# Reading a nanobody interface with an archaeal SCP2 domain-containing protein

Target, an archaeal SCP2 domain-containing protein: MAKYFSEEYFKEVETRLNSDAKWVDSTKNLKTTLVLAATDQSASFSVAVENGKTTIQRVDPNFQAEFAFEGPYEVWTRVARGELDFQAAVLKGSLRFRGSITKILFYRDRFIRIAEVIREVPKEF

Starting nanobody: QLQLVESGGGLVQAGGSMRLSCAASRNIMDGLMGWHRQAPGKQRELVAKIFGDLISYADSVKGRFTISRDNTKNTVYLQMNSLKVEDTAVYYCAAILLSSFKDYWGQGTQVTVSS

Backbone model:
């Protein structure tokens, strides 16, 4: 099992997303990039999807993407354990969102699949 | 609180046209509005959605259906052209408001397309 929010962990997430039929099909006409950041651990990852293909890379904290979700590692672990709802964490400011709220809401059904895959990947905290 | 009421459904011949309306009980400018449908024995499916300038359609209706909105009347429309028997379903209006991220649904209106 890989440590949560490690390069090894996100490599497995990338592999699973690229083999996930729901994700691949829903993103066939999509080009976008999200950042997921555990800010207190300087661990930032870009999730880039283009025409159904997903690439996840560790990136600099200053990396610019269309969307970003940022917060402490502890908040991310509570979300991963199901102790804190992801959307609630964003609405309450426990995770900071940057980007177009109109666009992220419009694509919500697609991006929920990322959260589902993350929950399925075995991890250590 | 948001209430949605659909109208305009009924019986129509294949190849015909029909316009559905969805009246909202309040301002919908900050809402993602959409039309879903459920055919007998099938799961409910998205037909079309609109949020600001963003519009999306199900592949099965592209080129035949048009979603639009009139914010002064708090109303969303679905113009359905070149109707097919396969379009027969209960059509539901739906909304997600930015302020709550809650889903709101109307009661549905029946559309029946006869050959």
């Amino acid at each position: 099992m890989a440590k949560y929010f490690s390069e090894e962990y996100f490599k497995e997430v990338e592999t699973r997303l690229n083999s996930d039929a729901k994700w691949v099909d829903s993103t066939k006409n999509l080009k976008t990039t999200l950042v997921l950041a555990a800010t207190d651990q300087s661990a930032s990852f870009s999730v880039a999807v283009e025409n159904g293909k997903t690439t996840i890379q560790r990136v600099d904290p200053n990396f610019q993407a269309e969307f970003a979700f940022e917060g402490p590692y502890e908040v991310w672990t509570r979300v991963a354990r199901g102790e804190l709802d992801f959307q609630a964490a964003v609405l309450k400011g426990s995770l900071r969102f940057r980007g177009s709220i109109t666009k992220i809401l419009f694509y919500r059904d697609r991006f929920i699949r990322i959260a589902e895959v993350i929950r399925e990947v075995p991890k250590e905290f | 609180q948001l209430q949605l009421v659909e109208s305009g459904g009924g019986l129509v011949q294949a190849g015909g046209s029909m316009r559905l309306s969805c009246a909202a009980s309040r301002n919908i400018m900050d809402g993602l509005m959409g039309w879903h449908r459920q055919a007998p024995g099938k799961q409910r499916e998205l037909v079309a959605k609109i949020f600001g300038d963003l519009i999306s359609y199900a592949d099965s209706v592209k080129g035949r259906f048009t979603i639009s909105r009139d914010n002064t009347k708090n109303t969303v429309y679905l113009q359905m052209n070149s109707l097919k028997v396969e379009d027969t379903a209960v059509y539901y209006c739906a909304a997600i408001l930015l302020s709550s991220f809650k889903d709101y649904w109307g009661q549905g209106t029946q559309v029946t397309v006869s050959s």

The site is largely helical and centres on target Leu105 and Phe106. Binder Leu32 in CDR1 and Phe51 in CDR2 touch both. Binder Lys49, Leu54 and Ser56 surround target Phe106, while CDR3 residues Ile96, Leu98 and Phe101 cover target Leu105. Binder Asp103 forms a salt bridge with target Arg108.

All structures are predicted, and the outcomes are computed from them rather than measured. Numbering is sequential along each chain, and residues belong to the binder unless marked as the target's. Each mutant is made from, and compared with, the best design so far.

## Mutant 1

Problem: What does K49W do in CDR2?

Solution: It is predicted to be deleterious. Lys49 lies against target Phe106 and hydrogen-bonds to its backbone. Tryptophan yields no reliable binding pose, perhaps because its rigid ring cannot reproduce that bond.

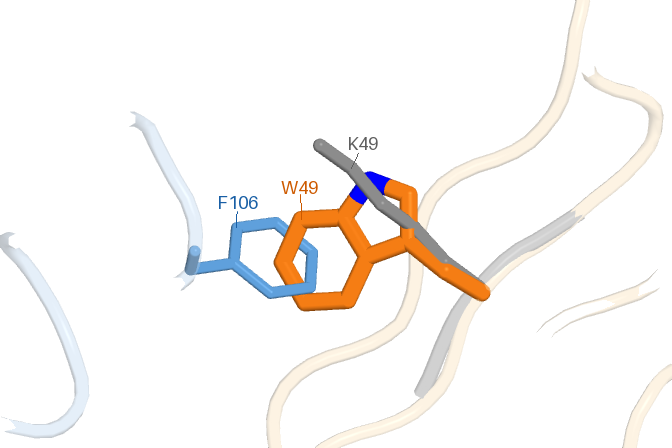
K49W overlaid on the earlier pose, with the old side chain gray, the new one orange and target Phe106 blue. In every panel, a dashed line is a polar contact in that particular model; some don't hold up in repeat predictions, and the text doesn't count them.

## Mutant 2

Problem: How does L32F fare in CDR1?

Solution: The prediction is deleterious. Leu32 contacts target Leu105 and Phe106, whereas the mutant cannot be placed confidently. An aromatic ring may be too bulky here.

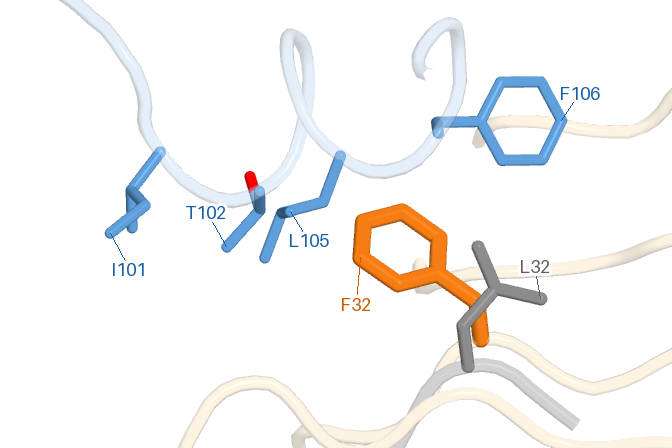
L32F beside target Ile101, Thr102, Leu105 and Phe106.

## Mutant 3

Problem: What follows from exchanging CDR2 rings with F51H?

Solution: A deleterious effect is predicted. Phe51 rests on target Thr102, Leu105 and Phe106; with histidine, the pose becomes uncertain. A polar ring probably suits this greasy patch poorly.

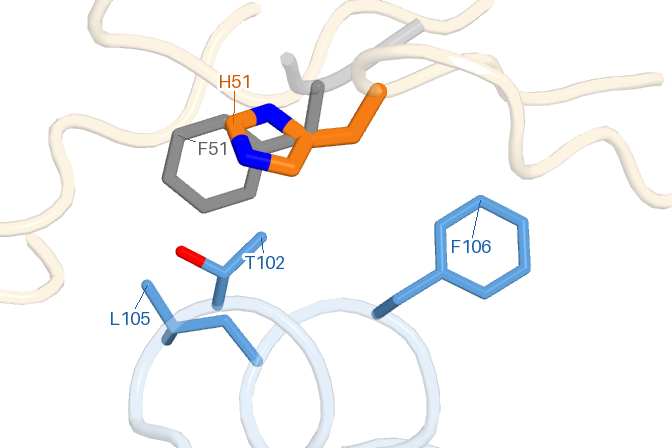
F51H beside target Thr102, Leu105 and Phe106.

## Mutant 4

Problem: What happens when S56E adds a charge to CDR2?

Solution: It is predicted to be strongly beneficial and is carried forward. Glu56 keeps serine's contact with target Phe106 and adds a salt bridge to target Arg110, plausibly offsetting the like charge of Lys49, now close to that arginine. Framework Asp59 also pairs with target Lys28, and Ile96 meets target Arg108.

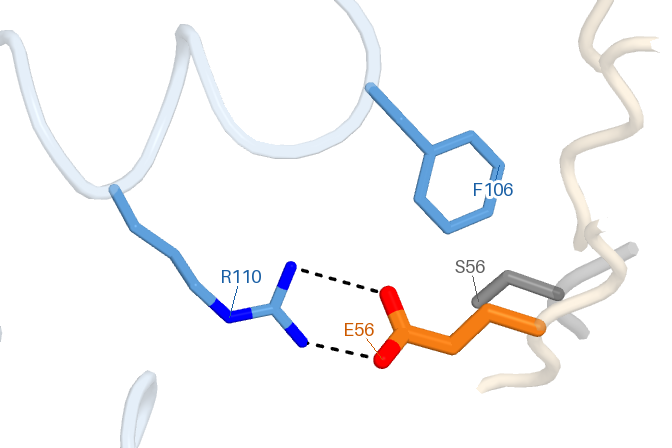
S56E beside target Phe106 and Arg110.

## Mutant 5

Problem: How do I50L and I55V in CDR2 combine with L97G and F101L in CDR3?

Solution: Together they are predicted to be deleterious. The mutated positions keep what contacts they had, but Leu32 and Ile96 lose target Leu105, and the Asp59 salt bridge disappears. Glycine might loosen CDR3, though no single mutation can be blamed.

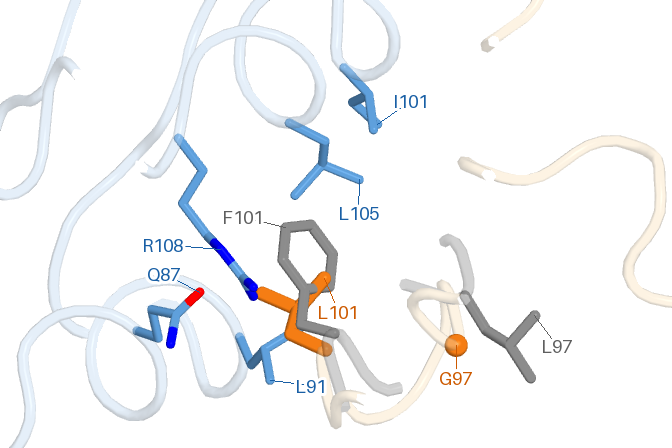
F101L and L97G with target Gln87, Leu91, Leu105 and Arg108.

## Mutant 6

Problem: What is the effect of L32W?

Solution: It comes out as strongly deleterious in the prediction. Trp32 still touches target Leu105 and Phe106, but Phe101 loses target Gln87. As with phenylalanine at position 32, extra bulk may disturb the fit.

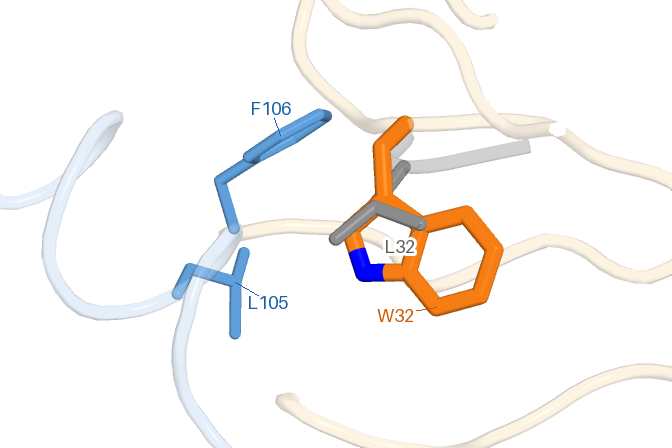
L32W beside target Leu105 and Phe106.

## Mutant 7

Problem: What do L54D in CDR2 and S100G in CDR3 do together?

Solution: The pair is predicted to be strongly deleterious. Leu54 contacts target Lys103 and Phe106, while Asp54 keeps only the latter and makes no salt bridge. Gly100 merely grazes target Leu91. Lost hydrophobic packing is a plausible cause, though glycine may contribute.

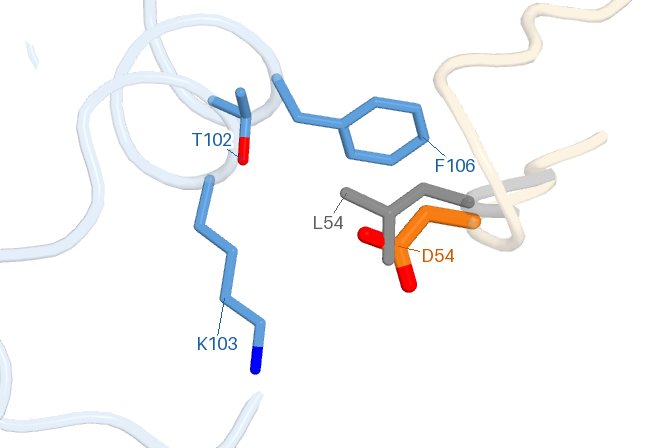
L54D beside target Thr102, Lys103 and Phe106.

## Mutant 8

Problem: How does the interface respond to I50T?

Solution: The mutation is predicted to be neutral and is not kept. Either side chain only brushes target Phe106, which may explain the tolerance, although Leu98 loses contact with target Leu105.

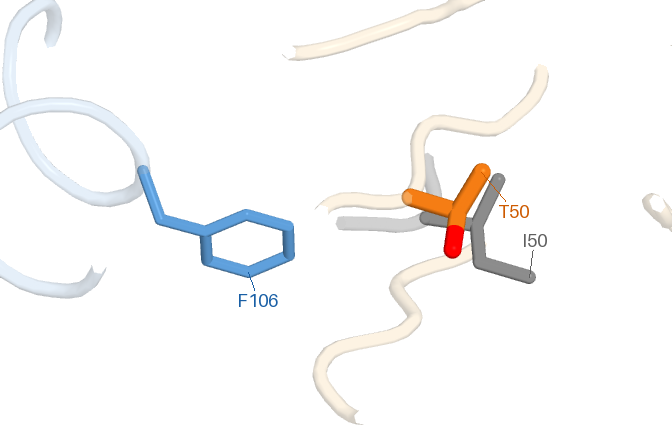
I50T near target Phe106.

## Mutant 9

Problem: What does F101L do alone?

Solution: Its predicted effect is neutral, so Phe101 stays. Leucine still covers target Gln87, Leu91 and Leu105, though the backbone hydrogen bond to target Arg108 is absent. The setback in mutant 5 therefore probably involves its other mutations.

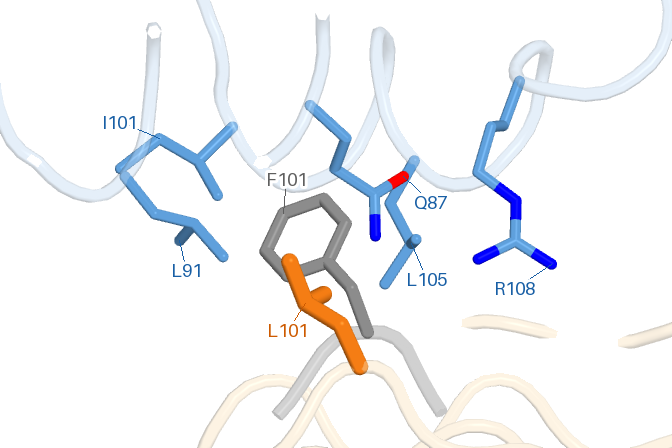
F101L beside target Gln87, Leu91, Leu105 and Arg108.

## Mutant 10

Problem: What comes of pairing G31S in CDR1 with F101W?

Solution: This is predicted to be beneficial, and both mutations are carried forward. Trp101 retains phenylalanine's contacts and also reaches target Val90. Position 31 makes no lasting contact either way, so the larger ring is the likelier cause, though it is not tested alone.

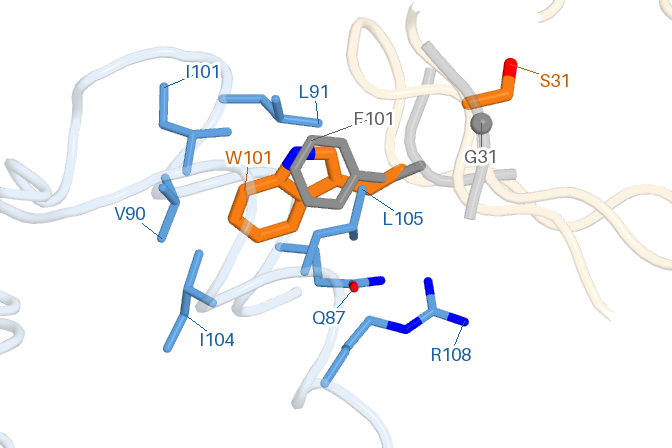
F101W and G31S with target Gln87, Val90, Leu91, Leu105 and Arg108.

## Mutant 11

Problem: How does the design fare with K49V and, in CDR3, D103W?

Solution: A strongly deleterious result is predicted. The mutations remove the groups that hydrogen-bond to target Phe106 and pair with target Arg108, and no dependable pose emerges. Either loss could matter.

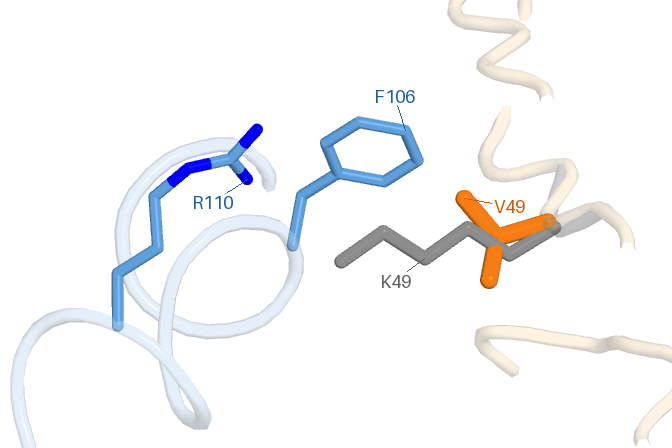
K49V overlaid on the earlier pose, with target Phe106 and Arg110.

## Mutant 12

Problem: What does S100N change?

Solution: It is predicted to be neutral and is left behind. Serine and asparagine both just skim target Leu91, suggesting a peripheral position.

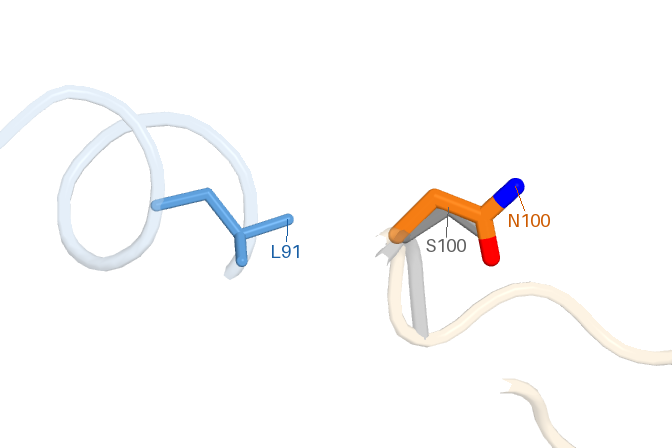
S100N near target Leu91.

## Mutant 13

Problem: What results from F51L with the CDR3 mutations I96V, L97P and S99E?

Solution: The set is predicted to be beneficial and becomes the best design so far. Leu51 and Val96 preserve their predecessors' contacts, Pro97 still only grazes target Leu105, and Glu99 gives up a faint contact with target Leu91. Trp101 gains a backbone hydrogen bond to target Gln87 and packing against target Arg108. Proline may settle the loop, but the contributions cannot be separated.

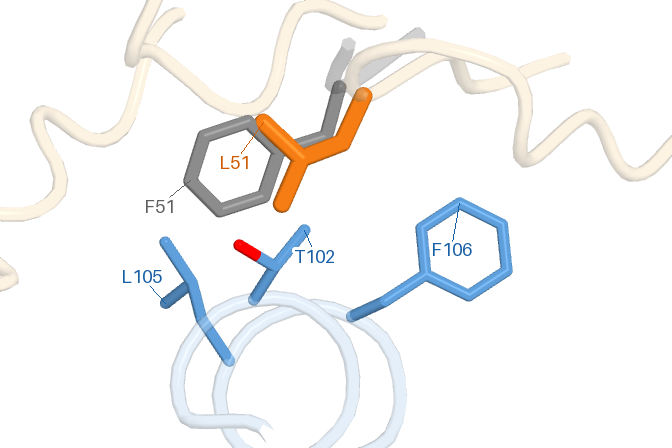
F51L beside target Thr102, Leu105 and Phe106.

## Mutant 14

Problem: How do L51F and G52D act in CDR2?

Solution: The prediction is neutral, and neither is kept. Phe51 touches the same residues as leucine, and Asp52 adds only a glancing contact with target Thr102. Position 51 appears to accept either hydrophobic side chain.

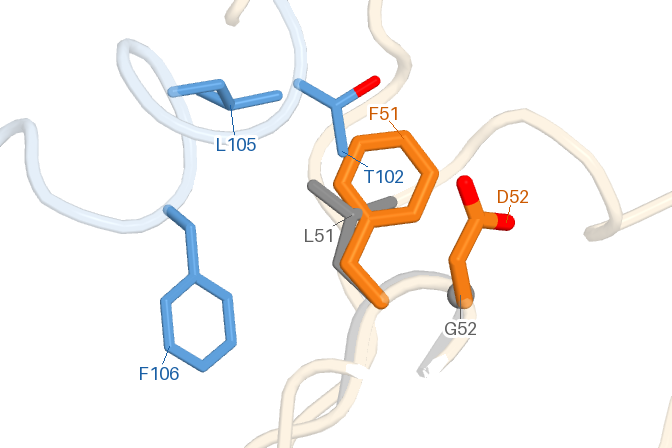
L51F and G52D with target Thr102, Leu105 and Phe106.

## Mutant 15

Problem: What happens with L32M and W101L?

Solution: They are predicted to be deleterious together. Met32 keeps leucine's contacts, but Leu101 loses packing against target Ile104, Leu105 and Arg108, plus the hydrogen bond to target Gln87. Reduced coverage probably contributes, although methionine may too.

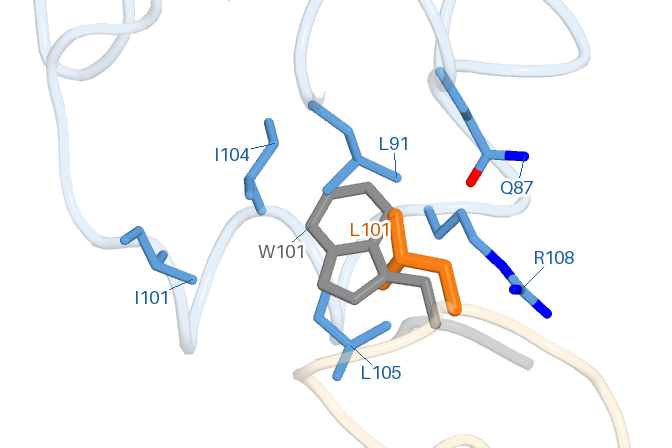
W101L beside target Gln87, Leu91, Ile104, Leu105 and Arg108.

## Mutant 16

Problem: How do L32M, L54Y, E56D and W101L fare together?

Solution: The combination is predicted to be strongly deleterious. Met32 holds its contacts, Leu101 again covers less, and Tyr54 adds target Thr102. Asp56 still pairs with target Arg110, while Lys49 leaves that arginine for target Asp109 and Asp59 loses target Lys28. These mixed changes do not readily explain so large a drop.

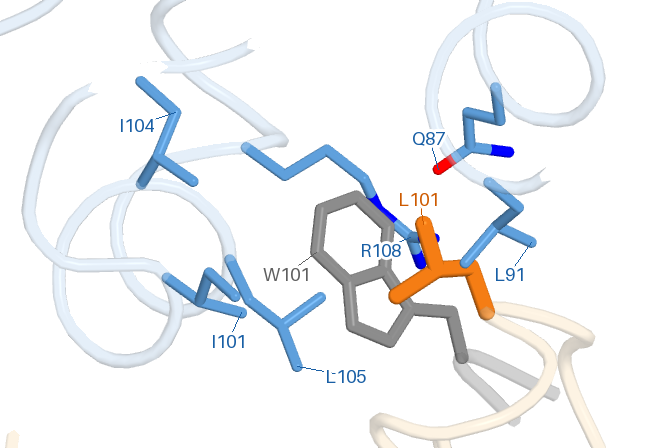
W101L with target Gln87, Leu91, Ile104, Leu105 and Arg108.

## Mutant 17

Problem: What do M29I, G52D, D53E and V96I do across the three CDRs?

Solution: They are predicted to be neutral and are not kept. Positions 29, 52 and 53 have little or no target contact, and Ile96 meets target Leu105 and Arg108 just as valine does.

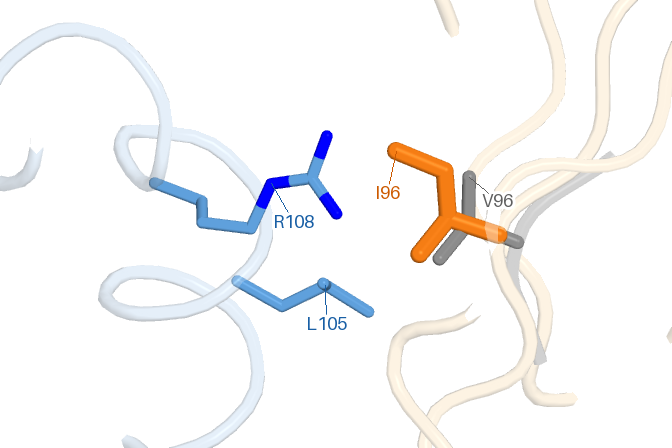
V96I beside target Leu105 and Arg108.

## What this target wants

Mutant 13 is the best design overall and is predicted to bind far better than the start. It carries G31S, F51L, S56E, I96V, L97P, S99E and F101W.

Final nanobody: QLQLVESGGGLVQAGGSMRLSCAASRNIMDSLMGWHRQAPGKQRELVAKILGDLIEYADSVKGRFTISRDNTKNTVYLQMNSLKVEDTAVYYCAAVPLESWKDYWGQGTQVTVSS

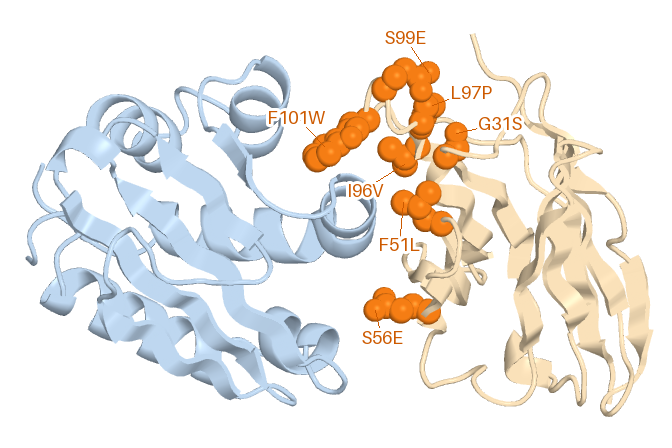
The final complex, with the target pale blue, the binder pale orange and side chains that differ from the start as orange spheres.

The predictions favor a hydrophobic cover over target Leu105 and Phe106: leucine at 32 and 54, leucine or phenylalanine at 51, and valine or isoleucine at 96. They also favor designs with tryptophan at 101, which spans target Gln87, Leu91, Ile104, Leu105 and Arg108.

Around this core, they favor acidic partners for the target's basic residues. Glu56 opposite target Arg110 has the clearest support, accompanied by Asp103 at target Arg108 and Asp59 at target Lys28. Lys49 supplies a hydrogen bond to the backbone of target Phe106.

The predictions argue against aromatic bulk at 32, histidine at 51 and hydrophobic replacements for Lys49. Less directly, combined mutations warn against aspartate at 54, shrinking Trp101 and giving up Asp103.